The target was the ubiquitin-like domain of ubiquitin-like protein 4A-B from Oncorhynchus mykiss.

Target sequence: MILTIKPLKGKECNVQVTEDEKVSMVKELVSERLNIPANQQRLLYKGKALADEYRLSDYSIGPEAKLNLVVRPAGE

Starting antibody Fv, numbered sequentially along each chain: VH: QVQLVQSGAEVAKPGTSVKLSCKASGYTFDDLAIQWVKQRPGQGLEWIGTILDDYGYIGYAQKFQGKATLTADKSSKTVYMHLSSLASEDSAVYYCARNELTKKGSKEYWGQGTSVTVSS VL: DIVMTQSHLSMSTSLGDPVSITCKASQDVRLSLAWYQQKPGQSPRRLIYSASNRSIGVPDRFTGSGAGTDFTFTISSVQAEDLAVYYCQQAYSASETFGGGTKLEIK

Predicted complex (target, then binder):
Amino acid sequence: MILTIKPLKGKECNVQVTEDEKVSMVKELVSERLNIPANQQRLLYKGKALADEYRLSDYSIGPEAKLNLVVRPAGE
Amino acid sequence: QVQLVQSGAEVAKPGTSVKLSCKASGYTFDDLAIQWVKQRPGQGLEWIGTILDDYGYIGYAQKFQGKATLTADKSSKTVYMHLSSLASEDSAVYYCARNELTKKGSKEYWGQGTSVTVSS
Amino acid sequence: DIVMTQSHLSMSTSLGDPVSITCKASQDVRLSLAWYQQKPGQSPRRLIYSASNRSIGVPDRFTGSGAGTDFTFTISSVQAEDLAVYYCQQAYSASETFGGGTKLEIK
Repeated sequence: MILTIKPLKGKECNVQVTEDEKVSMVKELVSERLNIPANQQRLLYKGKALADEYRLSDYSIGPEAKLNLVVRPAGE
Repeated sequence: QVQLVQSGAEVAKPGTSVKLSCKASGYTFDDLAIQWVKQRPGQGLEWIGTILDDYGYIGYAQKFQGKATLTADKSSKTVYMHLSSLASEDSAVYYCARNELTKKGSKEYWGQGTSVTVSS
Repeated sequence: DIVMTQSHLSMSTSLGDPVSITCKASQDVRLSLAWYQQKPGQSPRRLIYSASNRSIGVPDRFTGSGAGTDFTFTISSVQAEDLAVYYCQQAYSASETFGGGTKLEIK
């Protein structure tokens, strides 16, 4: 399935994943696509922060879902 | 064709500063996202910092805080690194680089490197 | 900063033999681990990203494995052109770090 990643600033991107994929792997794909270090990423779905150890299916994230990305500068 | 083109070699005296540039070109680069790496002669790689201008993010390695300053100029697609208070340990090759995930996988881009020589 | 430790400064191997290089992180870096190759006089080349994914154009004899703090880079059958220094790098934290490098020598 394709997820849309919407940062607060900058262009959104798409990543291709399965429903079984861990949030940590989604952050790796975003890091490779946008060059944002994984621990500086906060991914949100419908206002909820996603934890690395859980799977997309644990949050009921399905096809064509849109995730918000908040990038935290170093020292926040 | 995607390229990272770095400025030419620098020779500087101790205590002075130098400003290095890295120009990104190519259709797939619509943002300025560049990391910088240092390598002293015969030594390993050291990460200096990363600038993601379109996302308002700059990160530095602790040892380069106050030594290196990263800036960007979107109109020229150029990232700059300013090195201050130059000393002999700053003599090195400095690389700029980025990675990009495509449909076929990840592709890397490296500049050719800029040599900085600090002579006493 | 997260310290990346490569336990061997150098390794010797014979053509066609397998070789494995290890990298240990001082903190959990998830899968945010890359392996670089640098031949003399050249810019580094990233072979592996996200612990186990080969970059475009990287031969399949190069593999990476591991997660968290313990990572391994393997060349299944060493070729003459594999003579290089190999570095791991974590890109998990805002202050990224390289390992010290492992020089591969061929007998």

All structures and binding outcomes here came from computation, and none was measured experimentally.

## Round 1: heavy Y57N

Heavy Y57N, in CDR-H2, was expected to reduce affinity greatly. The tyrosine had rested against target P37, Q40, V71 and P73, whereas the variant could not be placed reliably. Asparagine was probably too small and polar for this largely nonpolar patch. The starting design remained the reference.

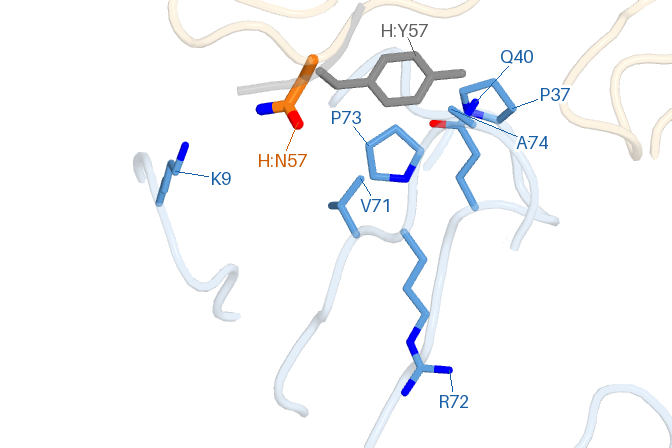
Heavy Y57N near target P37, Q40, V71 and P73, with the old side chain gray, the new one orange and target residues blue. Each close-up shows one of several predicted models, with close polar atoms joined by dashes; only those that persist from model to model count as bonds in the text.

## Round 2: heavy D31P + light L31E

Heavy D31P + light L31E gave a better predicted binder, which became the reference. In CDR-L1, leucine had leaned on target E28; glutamate instead formed a salt bridge with target K22, hydrogen-bonded to S24 and touched M25. Heavy position 31, in CDR-H1, made no consistent contact before or after. Backbone hydrogen bonds from heavy N99 to target N35 and light S32 to target E28 disappeared. The glutamate seemed the likelier contributor, but the round did not separate the substitutions.

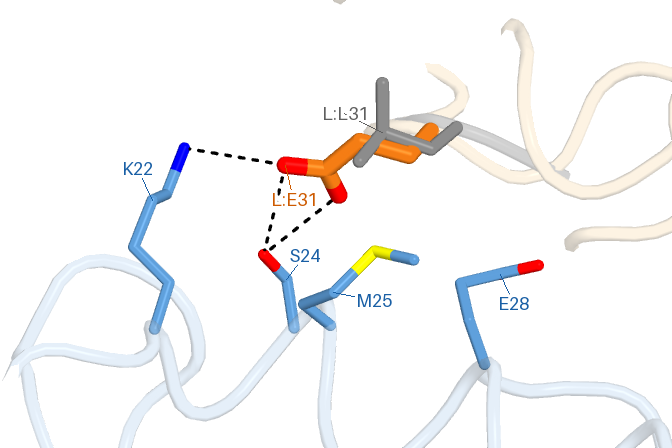
Light L31E with target K22, S24, M25 and E28.

## Round 3: light R30L

Light R30L, in CDR-L1, was computed to be strongly unfavorable and was dropped. Arginine had touched target S24 and formed a salt bridge with D52. No dependable binding mode emerged with leucine, suggesting that the charge pair helped anchor the loop.

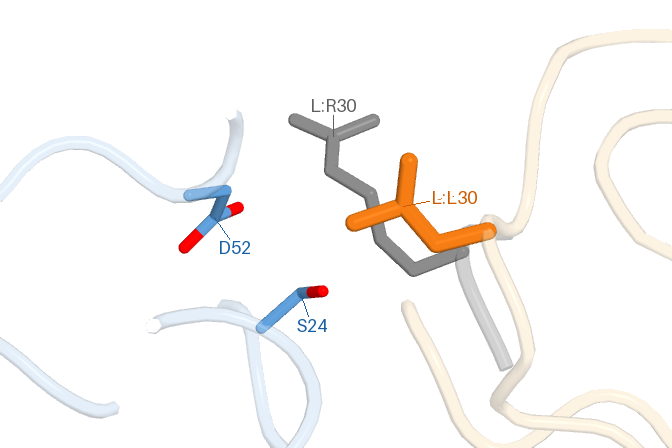
Light R30L overlaid on the reference pose, beside target S24 and D52.

## Round 4: light S50D

A far poorer predicted binder resulted from light S50D in CDR-L2, so serine stayed. It had lain against target E28 and hydrogen-bonded to it. The variant's placement was uncertain, plausibly because aspartate replaced a hydrogen-bond donor with a repelling negative charge.

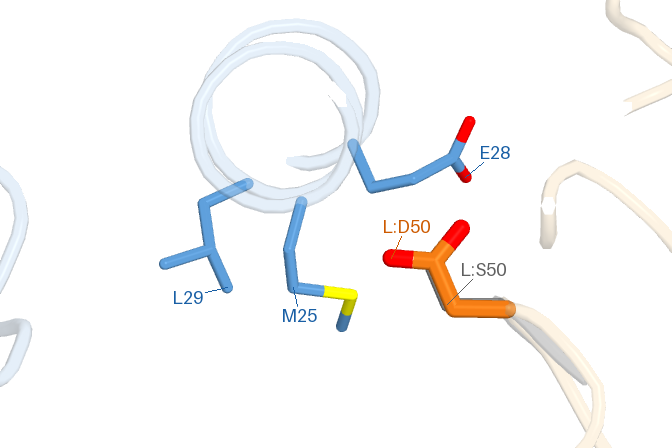
Light S50D superimposed on the reference pose, with target M25, E28 and L29.

## Round 5: light Y49D

The framework substitution light Y49D was expected to reduce affinity sharply and was discarded. Tyrosine had lain against target E32, and no trustworthy complex was found with aspartate. Losing the ring and placing an acid beside that glutamate could both have contributed.

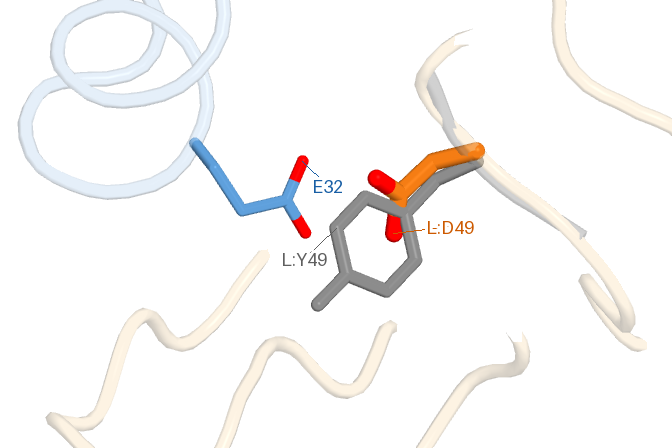
Light Y49D laid over the reference pose, next to target E32.

## Round 6: heavy L101R

Heavy L101R, in CDR-H3, was computed to be highly unfavorable, leaving the reference unchanged. Leucine had nestled against target E32 and R33, while the variant had no well-defined placement. Although arginine might have paired with target E32, its length and its charge near R33 probably made it a poor fit.

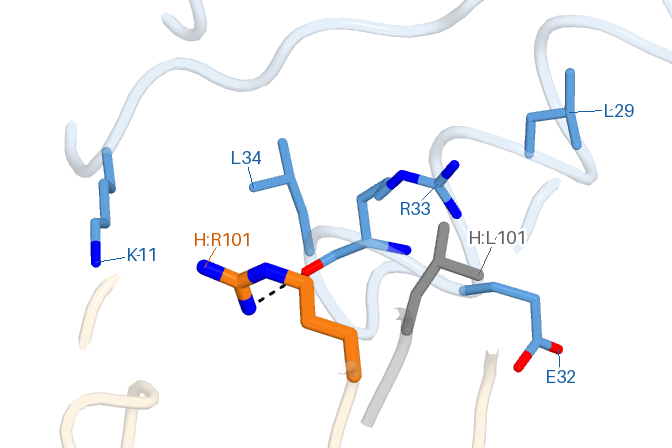
Heavy L101R among target L29, E32, R33 and L34.

## Round 7: light A91R

Light A91R, in CDR-L3, was expected to enhance affinity and was carried forward. Alanine had only grazed target P37 and A38. Arginine also reached target E32 and N35, though just as lightly, and heavy N99 regained its backbone hydrogen bond to N35. Positive charge near target E32 may have helped, but such faint contacts did not fully explain the gain.

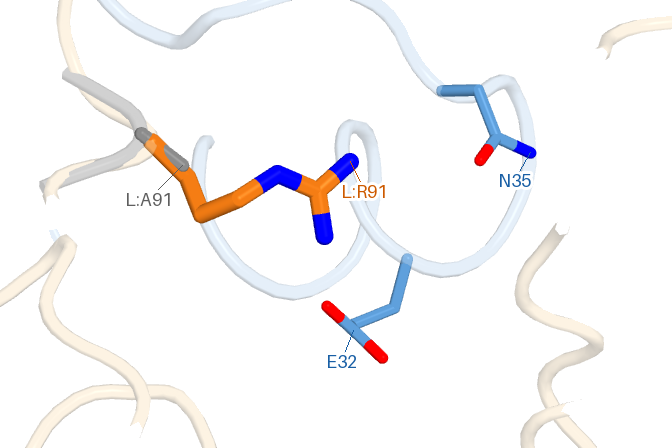
Light A91R with target E32 and N35.

## Round 8: light E31N

Light E31N made a poorer predicted binder and was not kept. Glutamate's salt bridge to target K22 and hydrogen bond to S24 were lost, and asparagine merely brushed M25 and E28. This single substitution supported the value of an acid facing the target lysine.

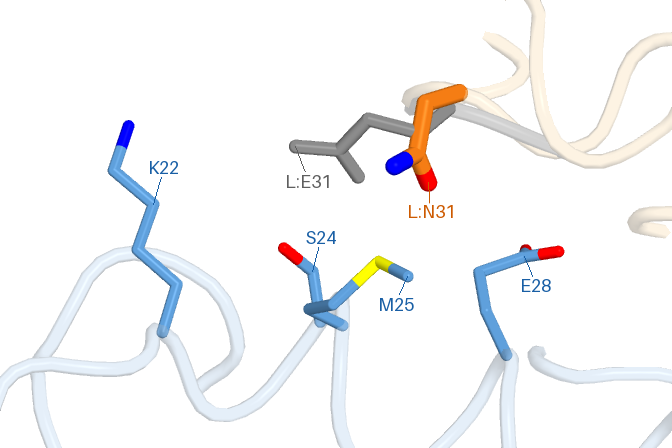
Light E31N near target K22, S24, M25 and E28.

## Round 9: light S32G

Predicted affinity was essentially unchanged by light S32G in CDR-L1, and the reference kept serine. Glycine gave up the hydrogen bond to target E28. Light S50 also lost its hold on that residue and heavy N99 its bond to target N35, while light R30 gained contact with target S24. These hydrogen bonds appeared dispensable, so repulsion seemed the better explanation for round 4.

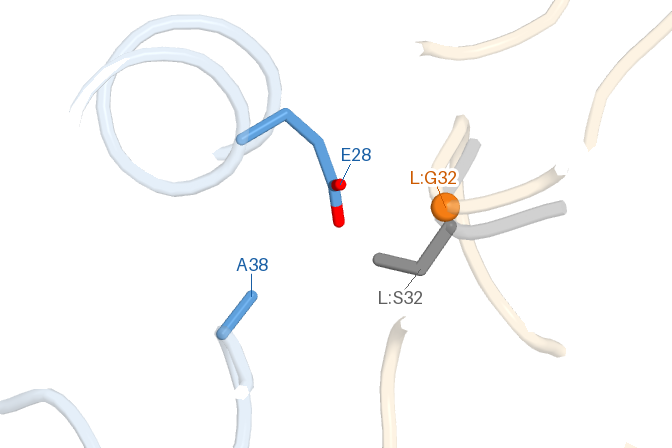
Light S32G with target E28 and A38.

## Round 10: heavy R98N

Heavy R98N, at the base of CDR-H3, was computed to be unfavorable and was set aside. Arginine had scarcely reached target N35, whereas asparagine hydrogen-bonded to it, so the contacts did not explain the result. Arginine may have supported the loop's shape.

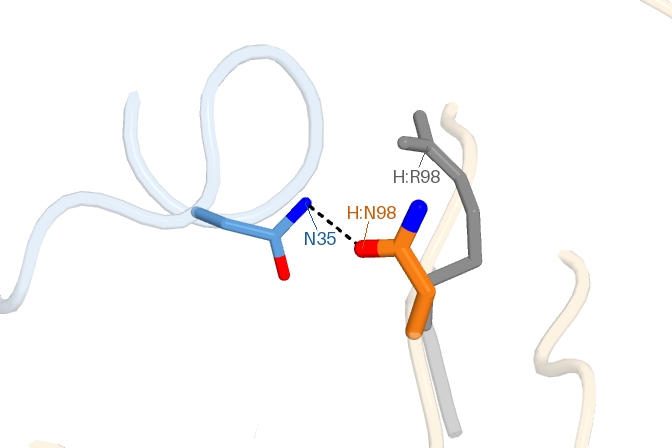
Heavy R98N beside target N35.

## Round 11: heavy L52N

Heavy L52N, in CDR-H2, was computed to be favorable and entered the reference. Leucine had sat against target N35 and I36; asparagine instead hydrogen-bonded to the backbone of target L34. Heavy Y55 gained a hydrogen bond to the target K11 backbone and heavy Y57 reached target I36, although heavy N99 lost its bond to target N35. The polar side chain apparently suited the exposed backbone and let the loop settle better.

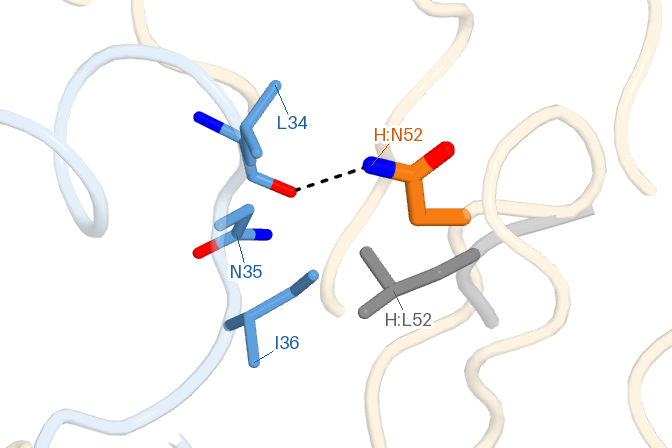
Heavy L52N with target L34, N35 and I36.

## Round 12: heavy Y55K + light S50Q

Heavy Y55K + light S50Q produced a much poorer predicted binder and was rejected. Lysine kept the tyrosine's contacts with target P7, L34 and the K11 backbone, exchanging G10 for I36. Glutamine stayed against target E28, now bonding to its backbone. Heavy D54 even gained contacts with target G10 and K11, and light S32 a backbone hydrogen bond with target E28. Nothing in these contacts accounted for the large loss, and neither substitution could be blamed alone.

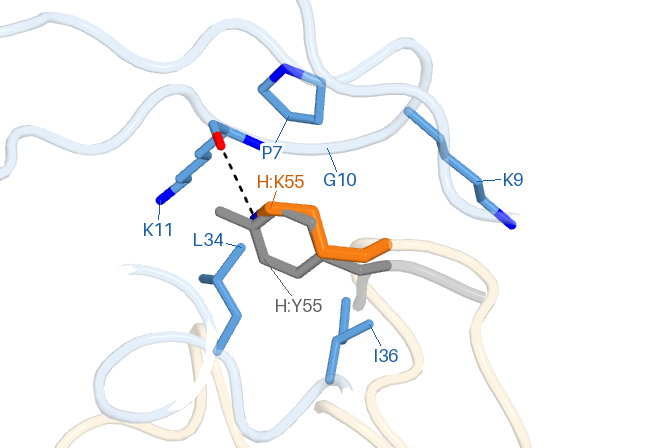
Heavy Y55K near target P7, G10, K11, L34 and I36.

## Round 13: light E31L + light R91A

Light E31L + light R91A, restoring both starting residues, was expected to reduce affinity and was not adopted. Leucine touched target E28 in place of K22, S24 and M25. In the current reference, light R91 formed a salt bridge with target E32 and a hydrogen bond with N35, whereas alanine only skimmed target S31, P37 and A38. Removing the charge pairs was the likely cost.

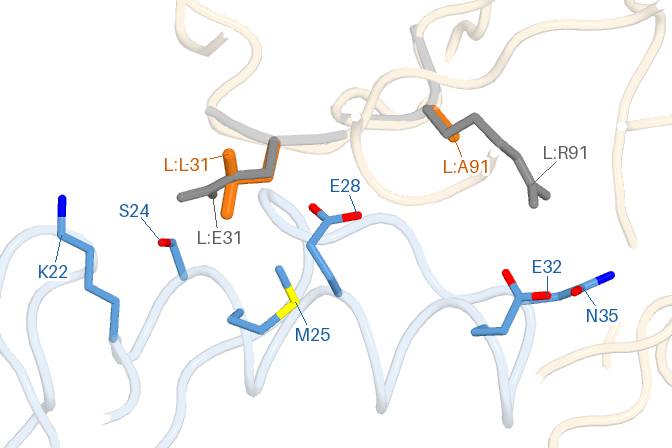
Light E31L + light R91A with target K22, S24, M25, E28, E32 and N35.

## Round 14: light Y49E + light R91D

Light Y49E + light R91D was computed to be very unfavorable, and the reference stood. Both original side chains had engaged target E32, and the arginine also N35. The variant found no convincing orientation, probably because the added acids faced an already acidic helix.

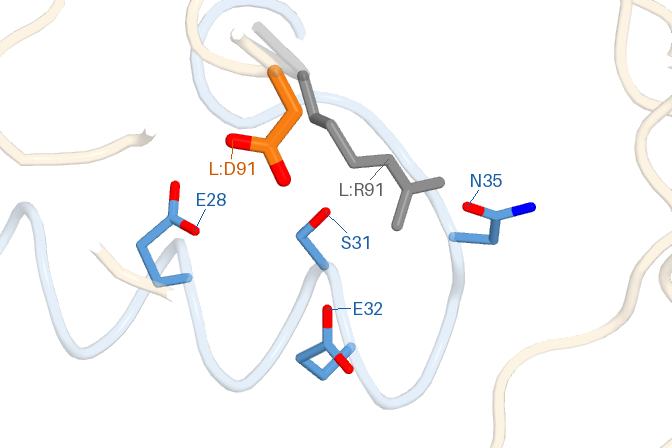
Light R91D overlaid on the reference pose, with target E28, S31, E32 and N35.

## Round 15: heavy K103A + light R91H

Heavy K103A + light R91H left predicted affinity about level and was not carried forward. In CDR-H3, lysine had made no lasting contact, and alanine only grazed target Q16. Histidine traded the arginine's bonds to target E32 and N35 for close contact and a hydrogen bond with E28. Heavy Y55 gained contact with target K11, as did light R30 and E31 with target S24. These additions may have offset the lost salt bridge.

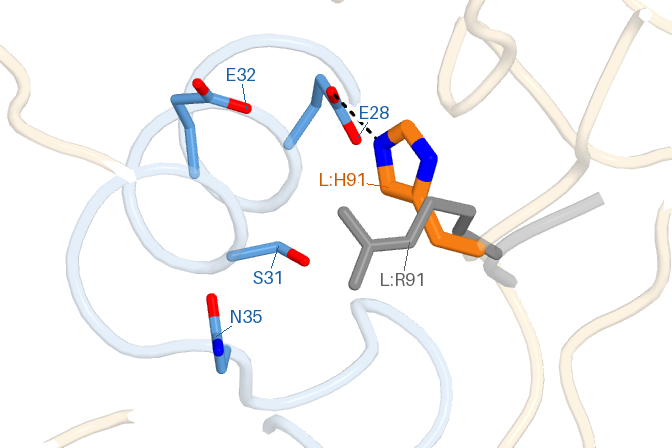
Light R91H near target E28, S31, E32 and N35.

## Round 16: light Y49L + light Y92D

A large reduction in affinity was expected from light Y49L + light Y92D, so both tyrosines stayed. Light Y49 had rested on target E32, while light Y92, in CDR-L3, had lain along target A38 and N39, bonding backbone to backbone. The variant could not be positioned with confidence. Aspartate could in principle have kept those bonds, so lost aromatic surface or added charge seemed the likelier cause, with each position's share unresolved.

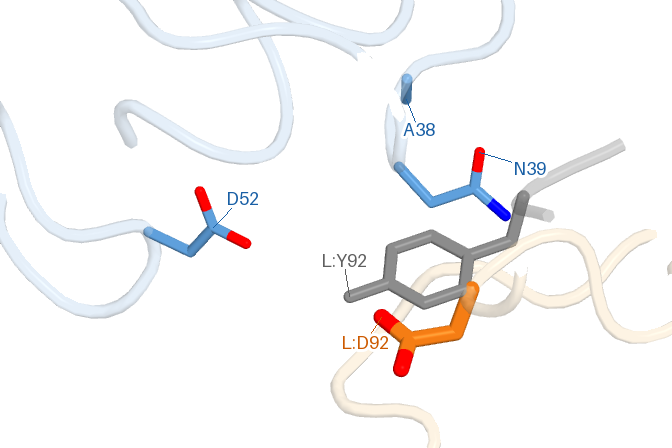
Light Y92D with target A38, N39 and D52.

## The final design

The best design was the reference from round 11, carrying heavy D31P + heavy L52N + light L31E + light A91R. It was a far better predicted binder than the start, with a confidently modelled interface in which heavy P31 now touched target L34.

Final sequence: VH: QVQLVQSGAEVAKPGTSVKLSCKASGYTFDPLAIQWVKQRPGQGLEWIGTINDDYGYIGYAQKFQGKATLTADKSSKTVYMHLSSLASEDSAVYYCARNELTKKGSKEYWGQGTSVTVSS VL: DIVMTQSHLSMSTSLGDPVSITCKASQDVRESLAWYQQKPGQSPRRLIYSASNRSIGVPDRFTGSGAGTDFTFTISSVQAEDLAVYYCQQRYSASETFGGGTKLEIK

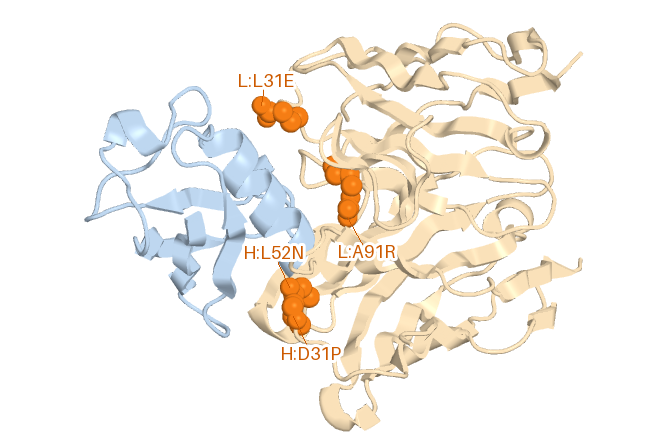
The whole final complex, with the target pale blue, the binder pale orange and side chains differing from the start as orange spheres.

## What the target wanted

The predictions favored matching the target's local charges: glutamate at light 31 for target K22, arginine at light 30 for target D52, and arginine at light 91 for target E32, although histidine there was tolerated alongside heavy K103A. Heavy D30 and light R46 also formed salt bridges, with target K11 and E32 respectively, but were never varied.

They also favored tyrosine at heavy 57 over target P37 and V71, leucine at heavy 101 against target L29, E32 and R33, tyrosine at light 49 on target E32, and asparagine at heavy 52 bonding to the target L34 backbone. Support for keeping heavy Y55 and light Y92 came only from paired substitutions.

The predictions argued against acids facing target E28 and E32, arginine at heavy 101, and removing interface tyrosines or heavy R98. Hydrogen bonds alone were a weak guide, since some were lost at no predicted cost and others appeared in poorer predicted binders.